# Side-chain swaps in a nanobody against a Carnobacterium Gp15 family bacteriophage protein

Target sequence: MLSLAYQTENEIEINDKKYVVDMSYDNIIRLFDLLEDTTIDDLNKIFIGMKMLLDCNVLEKDKTCDMEMLVAAFLTIKTEFIIDKGNGESLLDLQGNPMPQPKSKELYSLNHDADYIYASFVQAYGIDLIEVQGELDWRKFNALLQGLPSDTRFKEVVDIRQRPFATGKGSQKENKNLRDLKNMYALPGHNVEEGE

Starting nanobody (VHH): QVQLAESGGGLVQPGGSLRLSCSASGGLDDIYYMGWYRQAPGKQRELVASILLIYEGRTNYADSVKGRFTISRDNVEKRVYLEMNNLKPEDTAVYYCNAYRGGRRYWGQGTQVTVSS

Computed backbone of the complex, before any changes:
Amino acid sequence: MLSLAYQTENEIEINDKKYVVDMSYDNIIRLFDLLEDTTIDDLNKIFIGMKMLLDCNVLEKDKTCDMEMLVAAFLTIKTEFIIDKGNGESLLDLQGNPMPQPKSKELYSLNHDADYIYASFVQAYGIDLIEVQGELDWRKFNALLQGLPSDTRFKEVVDIRQRPFATGKGSQKENKNLRDLKNMYALPGHNVEEGE
Amino acid sequence: QVQLAESGGGLVQPGGSLRLSCSASGGLDDIYYMGWYRQAPGKQRELVASILLIYEGRTNYADSVKGRFTISRDNVEKRVYLEMNNLKPEDTAVYYCNAYRGGRRYWGQGTQVTVSS
Repeated sequence: MLSLAYQTENEIEINDKKYVVDMSYDNIIRLFDLLEDTTIDDLNKIFIGMKMLLDCNVLEKDKTCDMEMLVAAFLTIKTEFIIDKGNGESLLDLQGNPMPQPKSKELYSLNHDADYIYASFVQAYGIDLIEVQGELDWRKFNALLQGLPSDTRFKEVVDIRQRPFATGKGSQKENKNLRDLKNMYALPGHNVEEGE
Repeated sequence: QVQLAESGGGLVQPGGSLRLSCSASGGLDDIYYMGWYRQAPGKQRELVASILLIYEGRTNYADSVKGRFTISRDNVEKRVYLEMNNLKPEDTAVYYCNAYRGGRRYWGQGTQVTVSS
């Protein structure tokens, strides 16, 4: 969670010991990739994820720390540091994935749309995202992503995905053009519905 | 950047055994997790066995291979092995080694295992 009054929190306390969390945006994207991997069981996701976030083996470093404390710390990092509290009350399952939502709410993918996001950050902010890997905090990255101007490539693509088809007489050509654009920019596994 | 190398594949008769081996450039240090996946023609890639290289070395197996396959780590040779016993024709696939290191996931090129009389 970003604050203009206070420095961004990067530490978590586990069993009365403090650990620095790697909140770089690229590490968090890789954490999301881990959490979405259906071939890795939930407990291993927590072990791997905590190693990615803290760069240490907590249970080996602190013999008095147990598994329950590790799981609780993982969930705390996700809820307090990673998930945007504006939408951060979306229900999460035990794996830390969002609860099922209507497909029409998925408007972008950090991996699929990476080229659009990269170009938009250069255009809007003069930020080369590759050069700031390991440095740019996820919370700052996410705020900048959501704040991209409407004339950036990323925002144009998102707008096309969510723009409703026009209604009324004479809208058929406009809707055909929009359908062609929606098909061009569709996320994997998303179907473009036929408009009227 | 990590390069993974698989070896030990081949042709074997039903009931036979093979041992697959996976090595990583720079050794096993800082590798969190290694897994063996397989992909048969026309099927999706599936997890066969995994070993967590941090914490207490927890292992997992697909139901179809439990009791027949064993994943293990060798710190001296710096390798992860998959011992495959009592092989069946349905075990025929390309087997891939997979690892997490430095927050990144890496894949090997794969090794063919064929179980046929």

The site is largely helical. Target L34, F47, I48 and M52 offer hydrophobic surface, R30 and K51 add positive charge, and a loop presents D37, T39, I40 and D41. All three binder CDRs and part of the framework meet this site.

Numbering is sequential along each chain, not by an antibody scheme. Below, residues are the binder's unless marked as the target's, and the parent is the best design so far. All structures and effects are computed predictions, plausible but untested by experiment.

## Trial 1: Y55F+G103F+R104N

With Y55F+G103F+R104N in place, predicted binding falls sharply. In the parent, Y55 rests against target F47 and its neighbours, while G103 and R104 meet target R30. The variant has no reliable pose, so no single swap can be blamed.

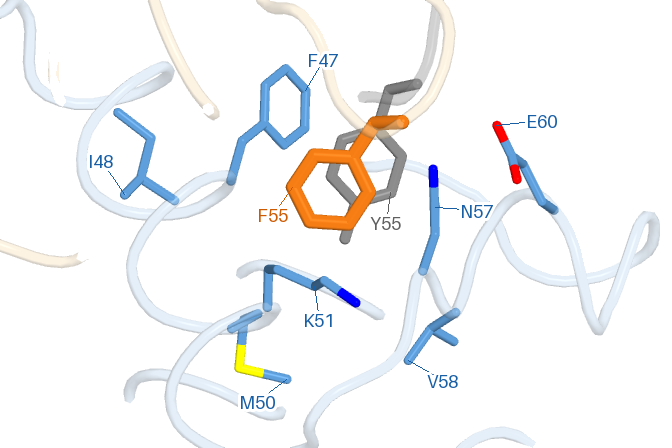
Y55F near target F47, K51 and N57, with the old side chain gray, the new one orange and target residues blue. The close-ups each come from a single predicted structure, whose polar contacts are dashed; a bond that most other predictions lack is treated as absent in the text.

## Trial 2: R105H

The computed binding call for R105H is no real change, and the parent stays. In CDR3, a hydrogen bond to target D37 replaces the salt bridge, suggesting that a polar partner suffices there.

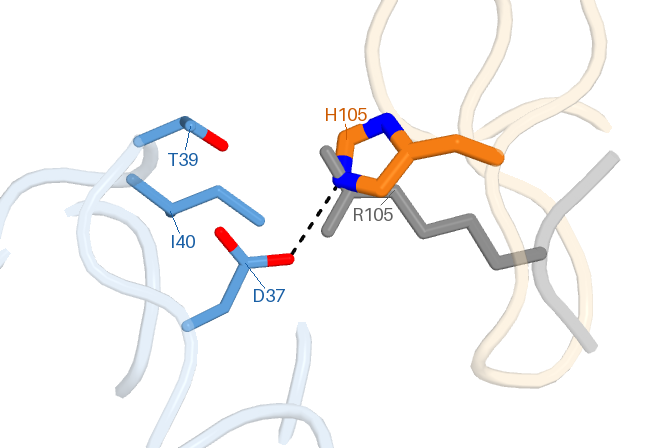
R105H beside target D37, T39 and I40.

## Trial 3: R105F

The R105F variant is predicted to bind far less tightly than the parent. It lacks a dependable pose. Unlike arginine or histidine, phenylalanine cannot hydrogen-bond to target D37, which probably explains the loss.

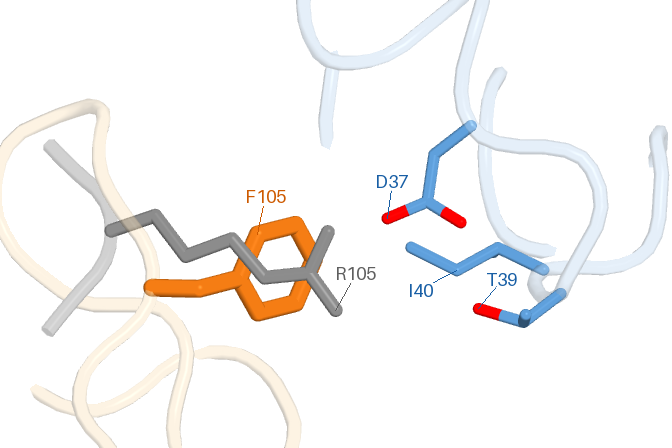
R105F beside target D37, T39 and I40.

## Trial 4: Y32D+G102R+G103N+R105H

Here Y32D+G102R+G103N+R105H raises modelled binding and becomes the parent. In CDR1, D32 forms a salt bridge with target K51, where tyrosine only packed. H105 trades its salt bridge for hydrogen bonds to target D37 and T39, N103 bonds to the backbone of target R30, and R102 finds no steady partner. R105H alone is neutral, so the new charge pair is a plausible contributor, though it is not isolated.

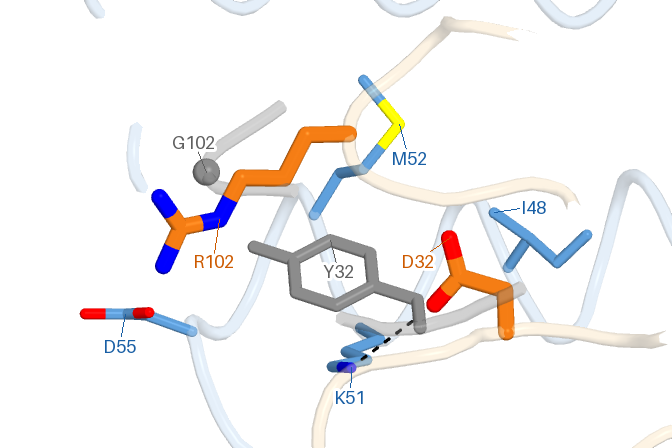
Y32D+G102R with target I48, K51, M52 and D55.

## Trial 5: E56R+R58Q+Y100I

With E56R+R58Q+Y100I, expected binding drops steeply. No convincing pose emerges. E56 has no steady contact to lose, so likelier causes are losing the R58 salt bridge to target D41 or the Y100 ring against target L34, I40 and I48.

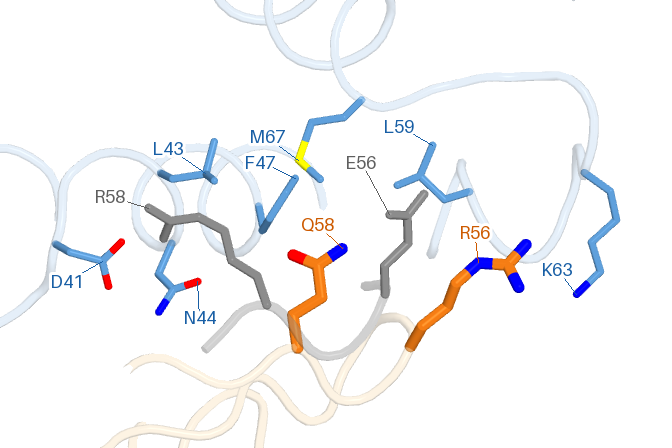
E56R+R58Q with target D41, L43, N44 and F47.

## Trial 6: D32Y+N103G+H105R

The prediction for D32Y+N103G+H105R is a loss. Y32 again merely packs against target K51, and the restored R105 salt bridge to target D37 apparently cannot compensate. Only R102 still differs from the start, so it does not explain the trial 4 gain by itself.

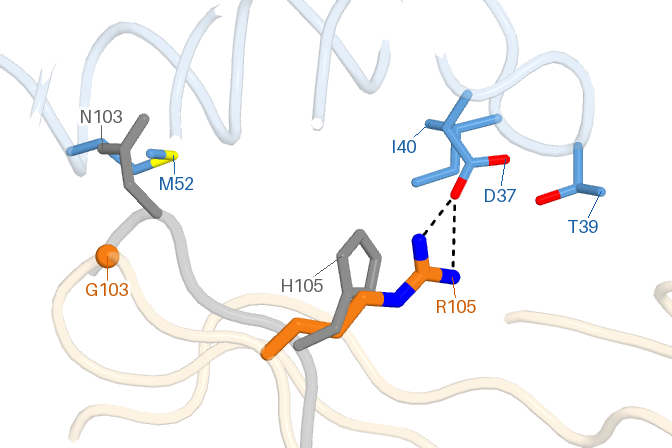
N103G+H105R with target D37, T39, I40 and M52, the old binder superposed on the new pose.

## Trial 7: Y33W+I54V+Y100R

The Y33W+I54V+Y100R variant is modelled as binding much less tightly. R100 gains a salt bridge to target D37 but leaves target L34 and I48. W33 also loses target I48, and D32 loses its bridge to target K51. The new charge pair seems a poor exchange for these contacts.

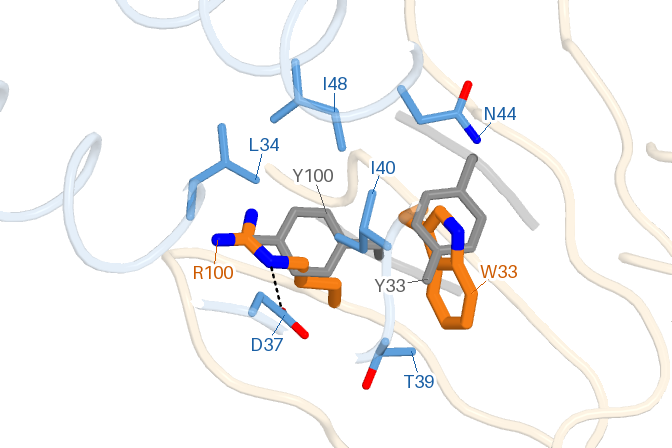
Y33W+Y100R among target L34, D37, I40 and I48.

## Trial 8: G57D

Here G57D keeps predicted binding steady and is not carried forward. Neither residue makes a lasting target contact at this CDR2 position.

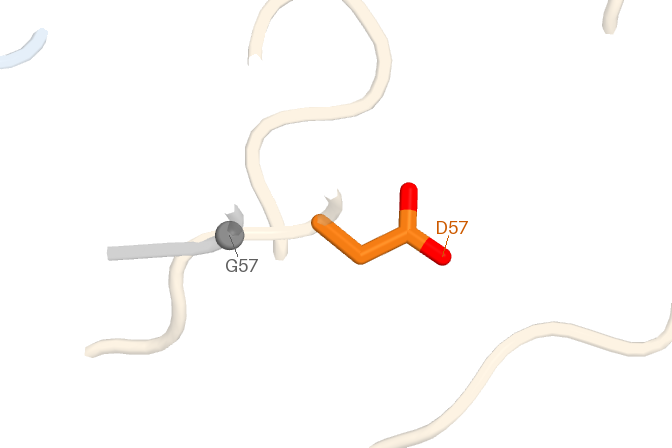
G57D, with no target residue near enough to draw.

## Trial 9: Y55G+Y100F+N103T

With Y55G+Y100F+N103T in place, computed binding rises, and all three swaps are kept. F100 retains target L34, I40 and I48, so the hydroxyl looks dispensable. T103 exchanges a hydrogen bond for packing against target R30 and M52, while G55 gives up target F47 and L59. Their separate contributions are unresolved.

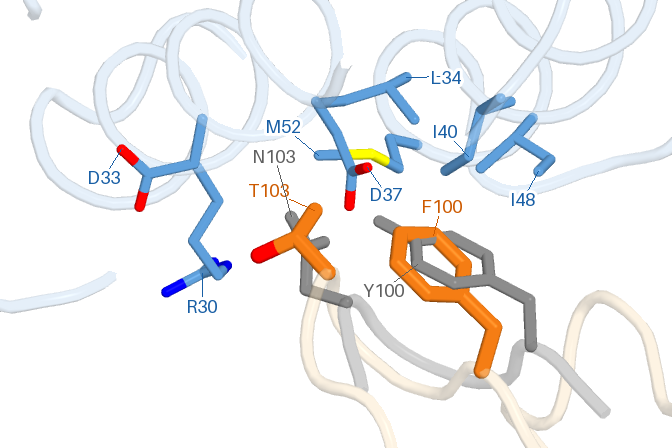
Y100F+N103T among target R30, L34, I40, I48 and M52.

## Trial 10: Y33L

The computed call for Y33L is a gain, making this the parent. Tyrosine lies against target I40 and I48, whereas leucine only grazes them, and R102 now reaches target R30. These contacts do not clearly explain the improvement.

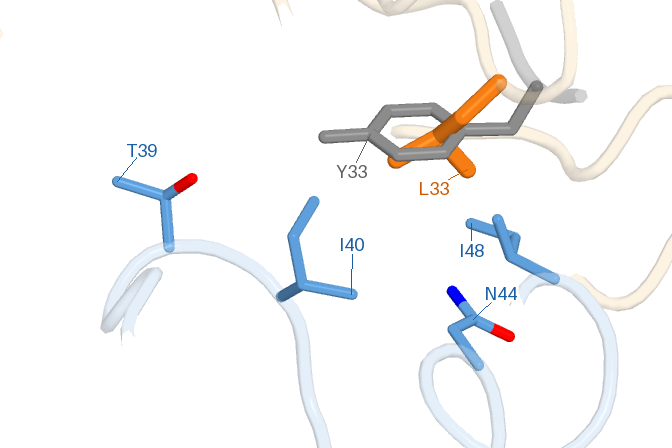
Y33L near target T39, I40, N44 and I48.

## Trial 11: L52T+R102W+T103V

The L52T+R102W+T103V variant is expected to bind less tightly than the parent. The shorter, polar T52 loses target F47 and I48, and W102 only brushes target R30. V103 keeps threonine's contacts and adds target D33, so lost packing at 52 is a reasonable suspect.

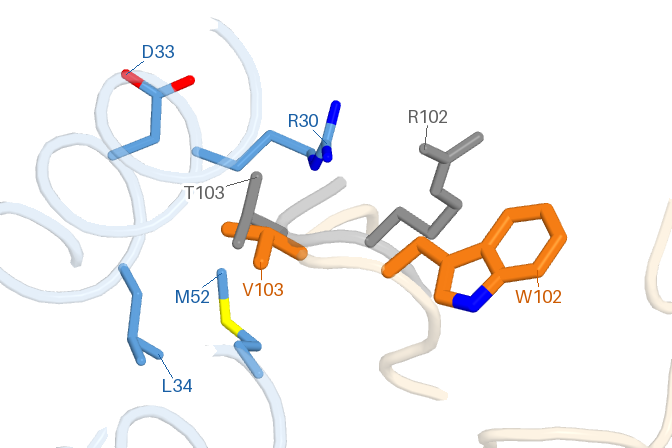
R102W+T103V with target R30, D33, L34 and M52.

## Trial 12: L33R+F100W+T103V

Here L33R+F100W+T103V greatly lowers predicted binding. The binder cannot be placed reliably. A charge at 33 or a larger ring at 100 may fit poorly against target I40 and I48.

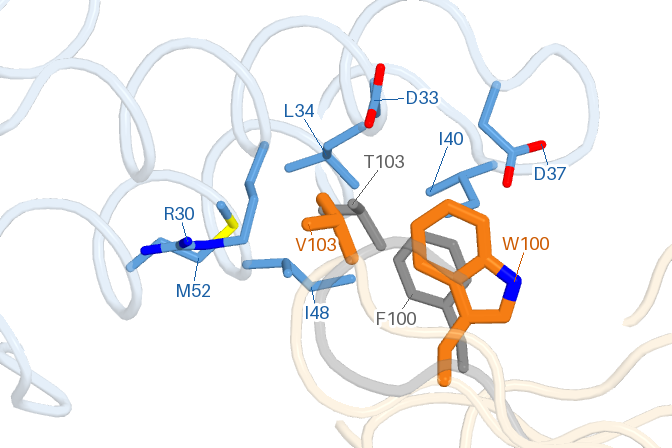
F100W+T103V among target R30, L34, I40 and I48.

## Trial 13: R58V+R102K+T103M

With R58V+R102K+T103M, modelled binding falls heavily. V58 touches target F47 but forfeits the salt bridge to target D41 and the hydrogen bond to target N44. K102 leaves target R30, while M103 keeps its packing. The missing polar bonds at 58 may matter most.

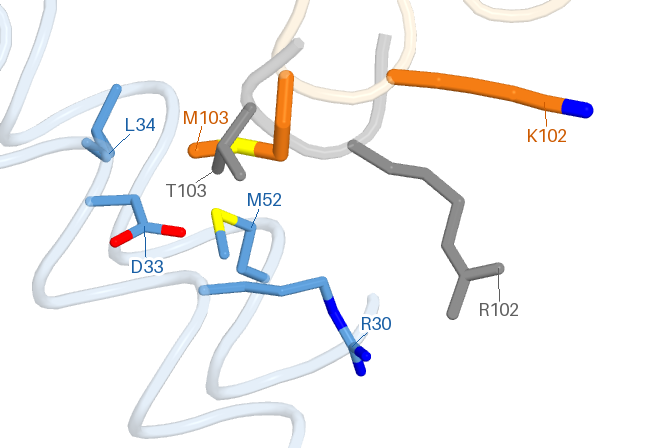
R102K+T103M with target R30, D33, L34 and M52.

## Trial 14: L52E+G55R+R58T+F100W

The prediction for L52E+G55R+R58T+F100W is a large loss. There is no trustworthy pose to inspect. Possible causes include a carboxylate facing target F47 and I48, the loss of a positive partner for target D41, and extra bulk at 100.

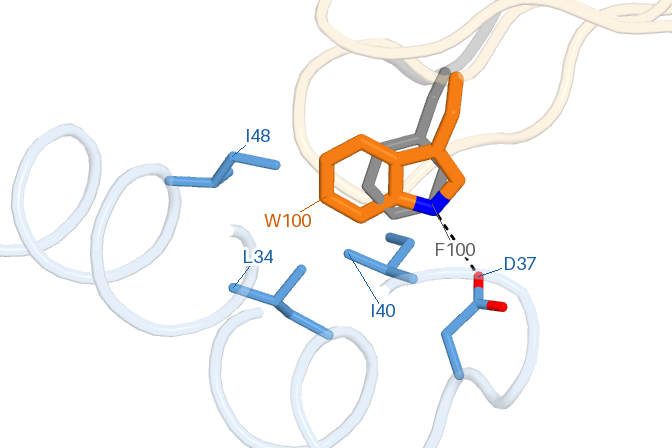
F100W among target L34, D37, I40 and I48.

## Trial 15: R58K

The R58K variant is predicted to bind about as tightly as the parent, which stays. Lysine preserves the salt bridge to target D41 and packing against target L43, but drops the hydrogen bond to target N44. The charge therefore appears more important than that bond.

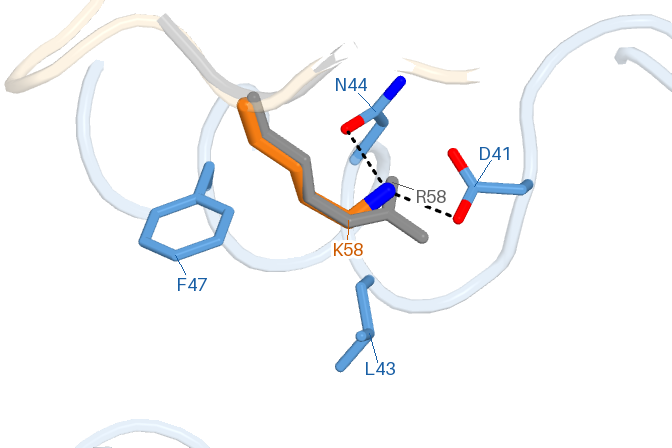
R58K beside target D41, L43, N44 and F47.

## Trial 16: D32S+R58Q+R102G

Here D32S+R58Q+R102G lowers computed binding. S32 and Q58 still pack against the target, but the salt bridges to target K51 and D41 disappear, and G102 loses target R30. Packing alone seems insufficient beside these charges.

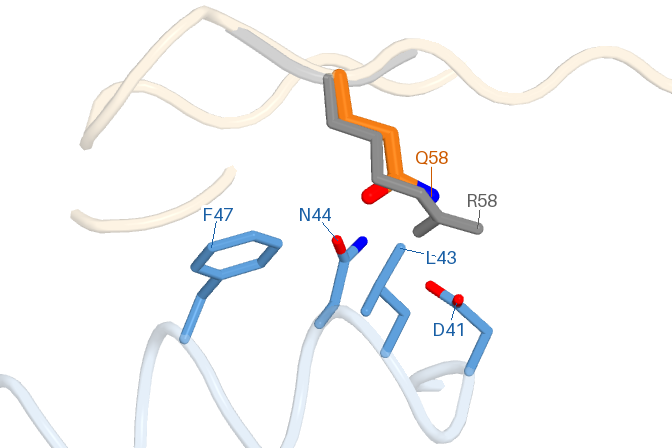
R58Q beside target D41, L43, N44 and F47.

## Trial 17: L33V+R58K+H105F

With L33V+R58K+H105F in place, expected binding falls sharply. No credible pose results. R58K alone is tolerated, whereas F105 cannot keep the hydrogen bonds to target D37 and T39, echoing trial 3. L33V may also contribute.

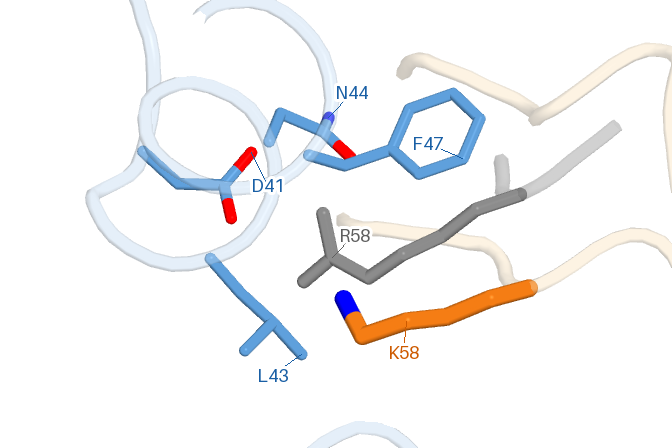
R58K with target D41, L43, N44 and F47.

## Trial 18: L52D+R58T+R102E

The computed call for L52D+R58T+R102E is a large loss. D52 leaves target F47 and I48, T58 and framework N60 lose their bonds to target D41, and E102 makes no steady pair with target R30 despite its opposite charge.

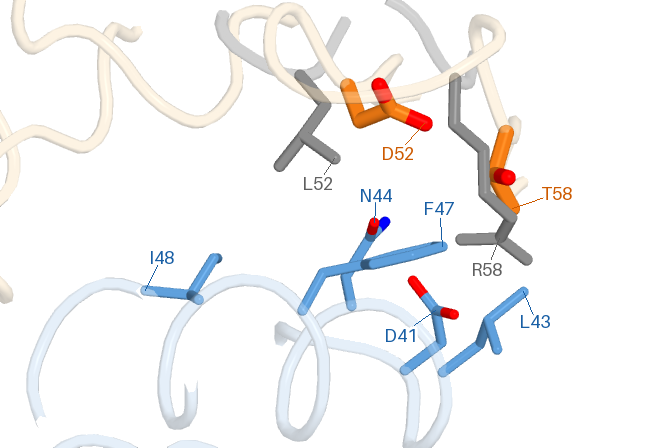
L52D+R58T with target D41, L43, N44, F47 and I48.

## The final design

The best design comes from trial 10 and carries Y32D+Y33L+Y55G+Y100F+G102R+G103T+R105H. It is predicted to bind far better than the start, with a confidently modelled interface.

Final sequence: QVQLAESGGGLVQPGGSLRLSCSASGGLDDIDLMGWYRQAPGKQRELVASILLIGEGRTNYADSVKGRFTISRDNVEKRVYLEMNNLKPEDTAVYYCNAFRRTRHYWGQGTQVTVSS

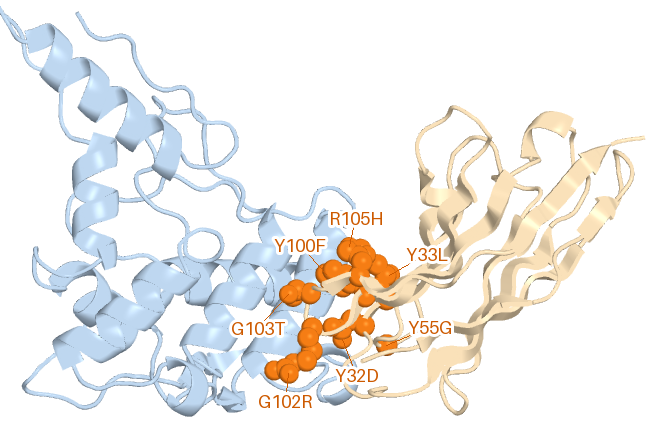
The final complex, with the target pale blue, the binder pale orange and side chains that differ from the start as orange spheres.

## What this target wants

The predictions favor hydrophobic packing flanked by matched polar groups. L52, I54 and F100 gather around target I48, with L52 also covering target F47 and F100 covering target L34 and I40. T103 extends the packing to target M52, and leucine is preferred to tyrosine at 33.

Around this patch, they favor an acid at 32 for target K51, arginine or lysine at 58 alongside N60 for target D41, and a hydrogen-bonding histidine or arginine at 105 for target D37.

The clearest thing to avoid is phenylalanine at 105. The predictions also disfavor uncharged residues at 58, polar or acidic ones at 52, and isoleucine, arginine or tryptophan at 100, although each of these appears only in combination with other swaps.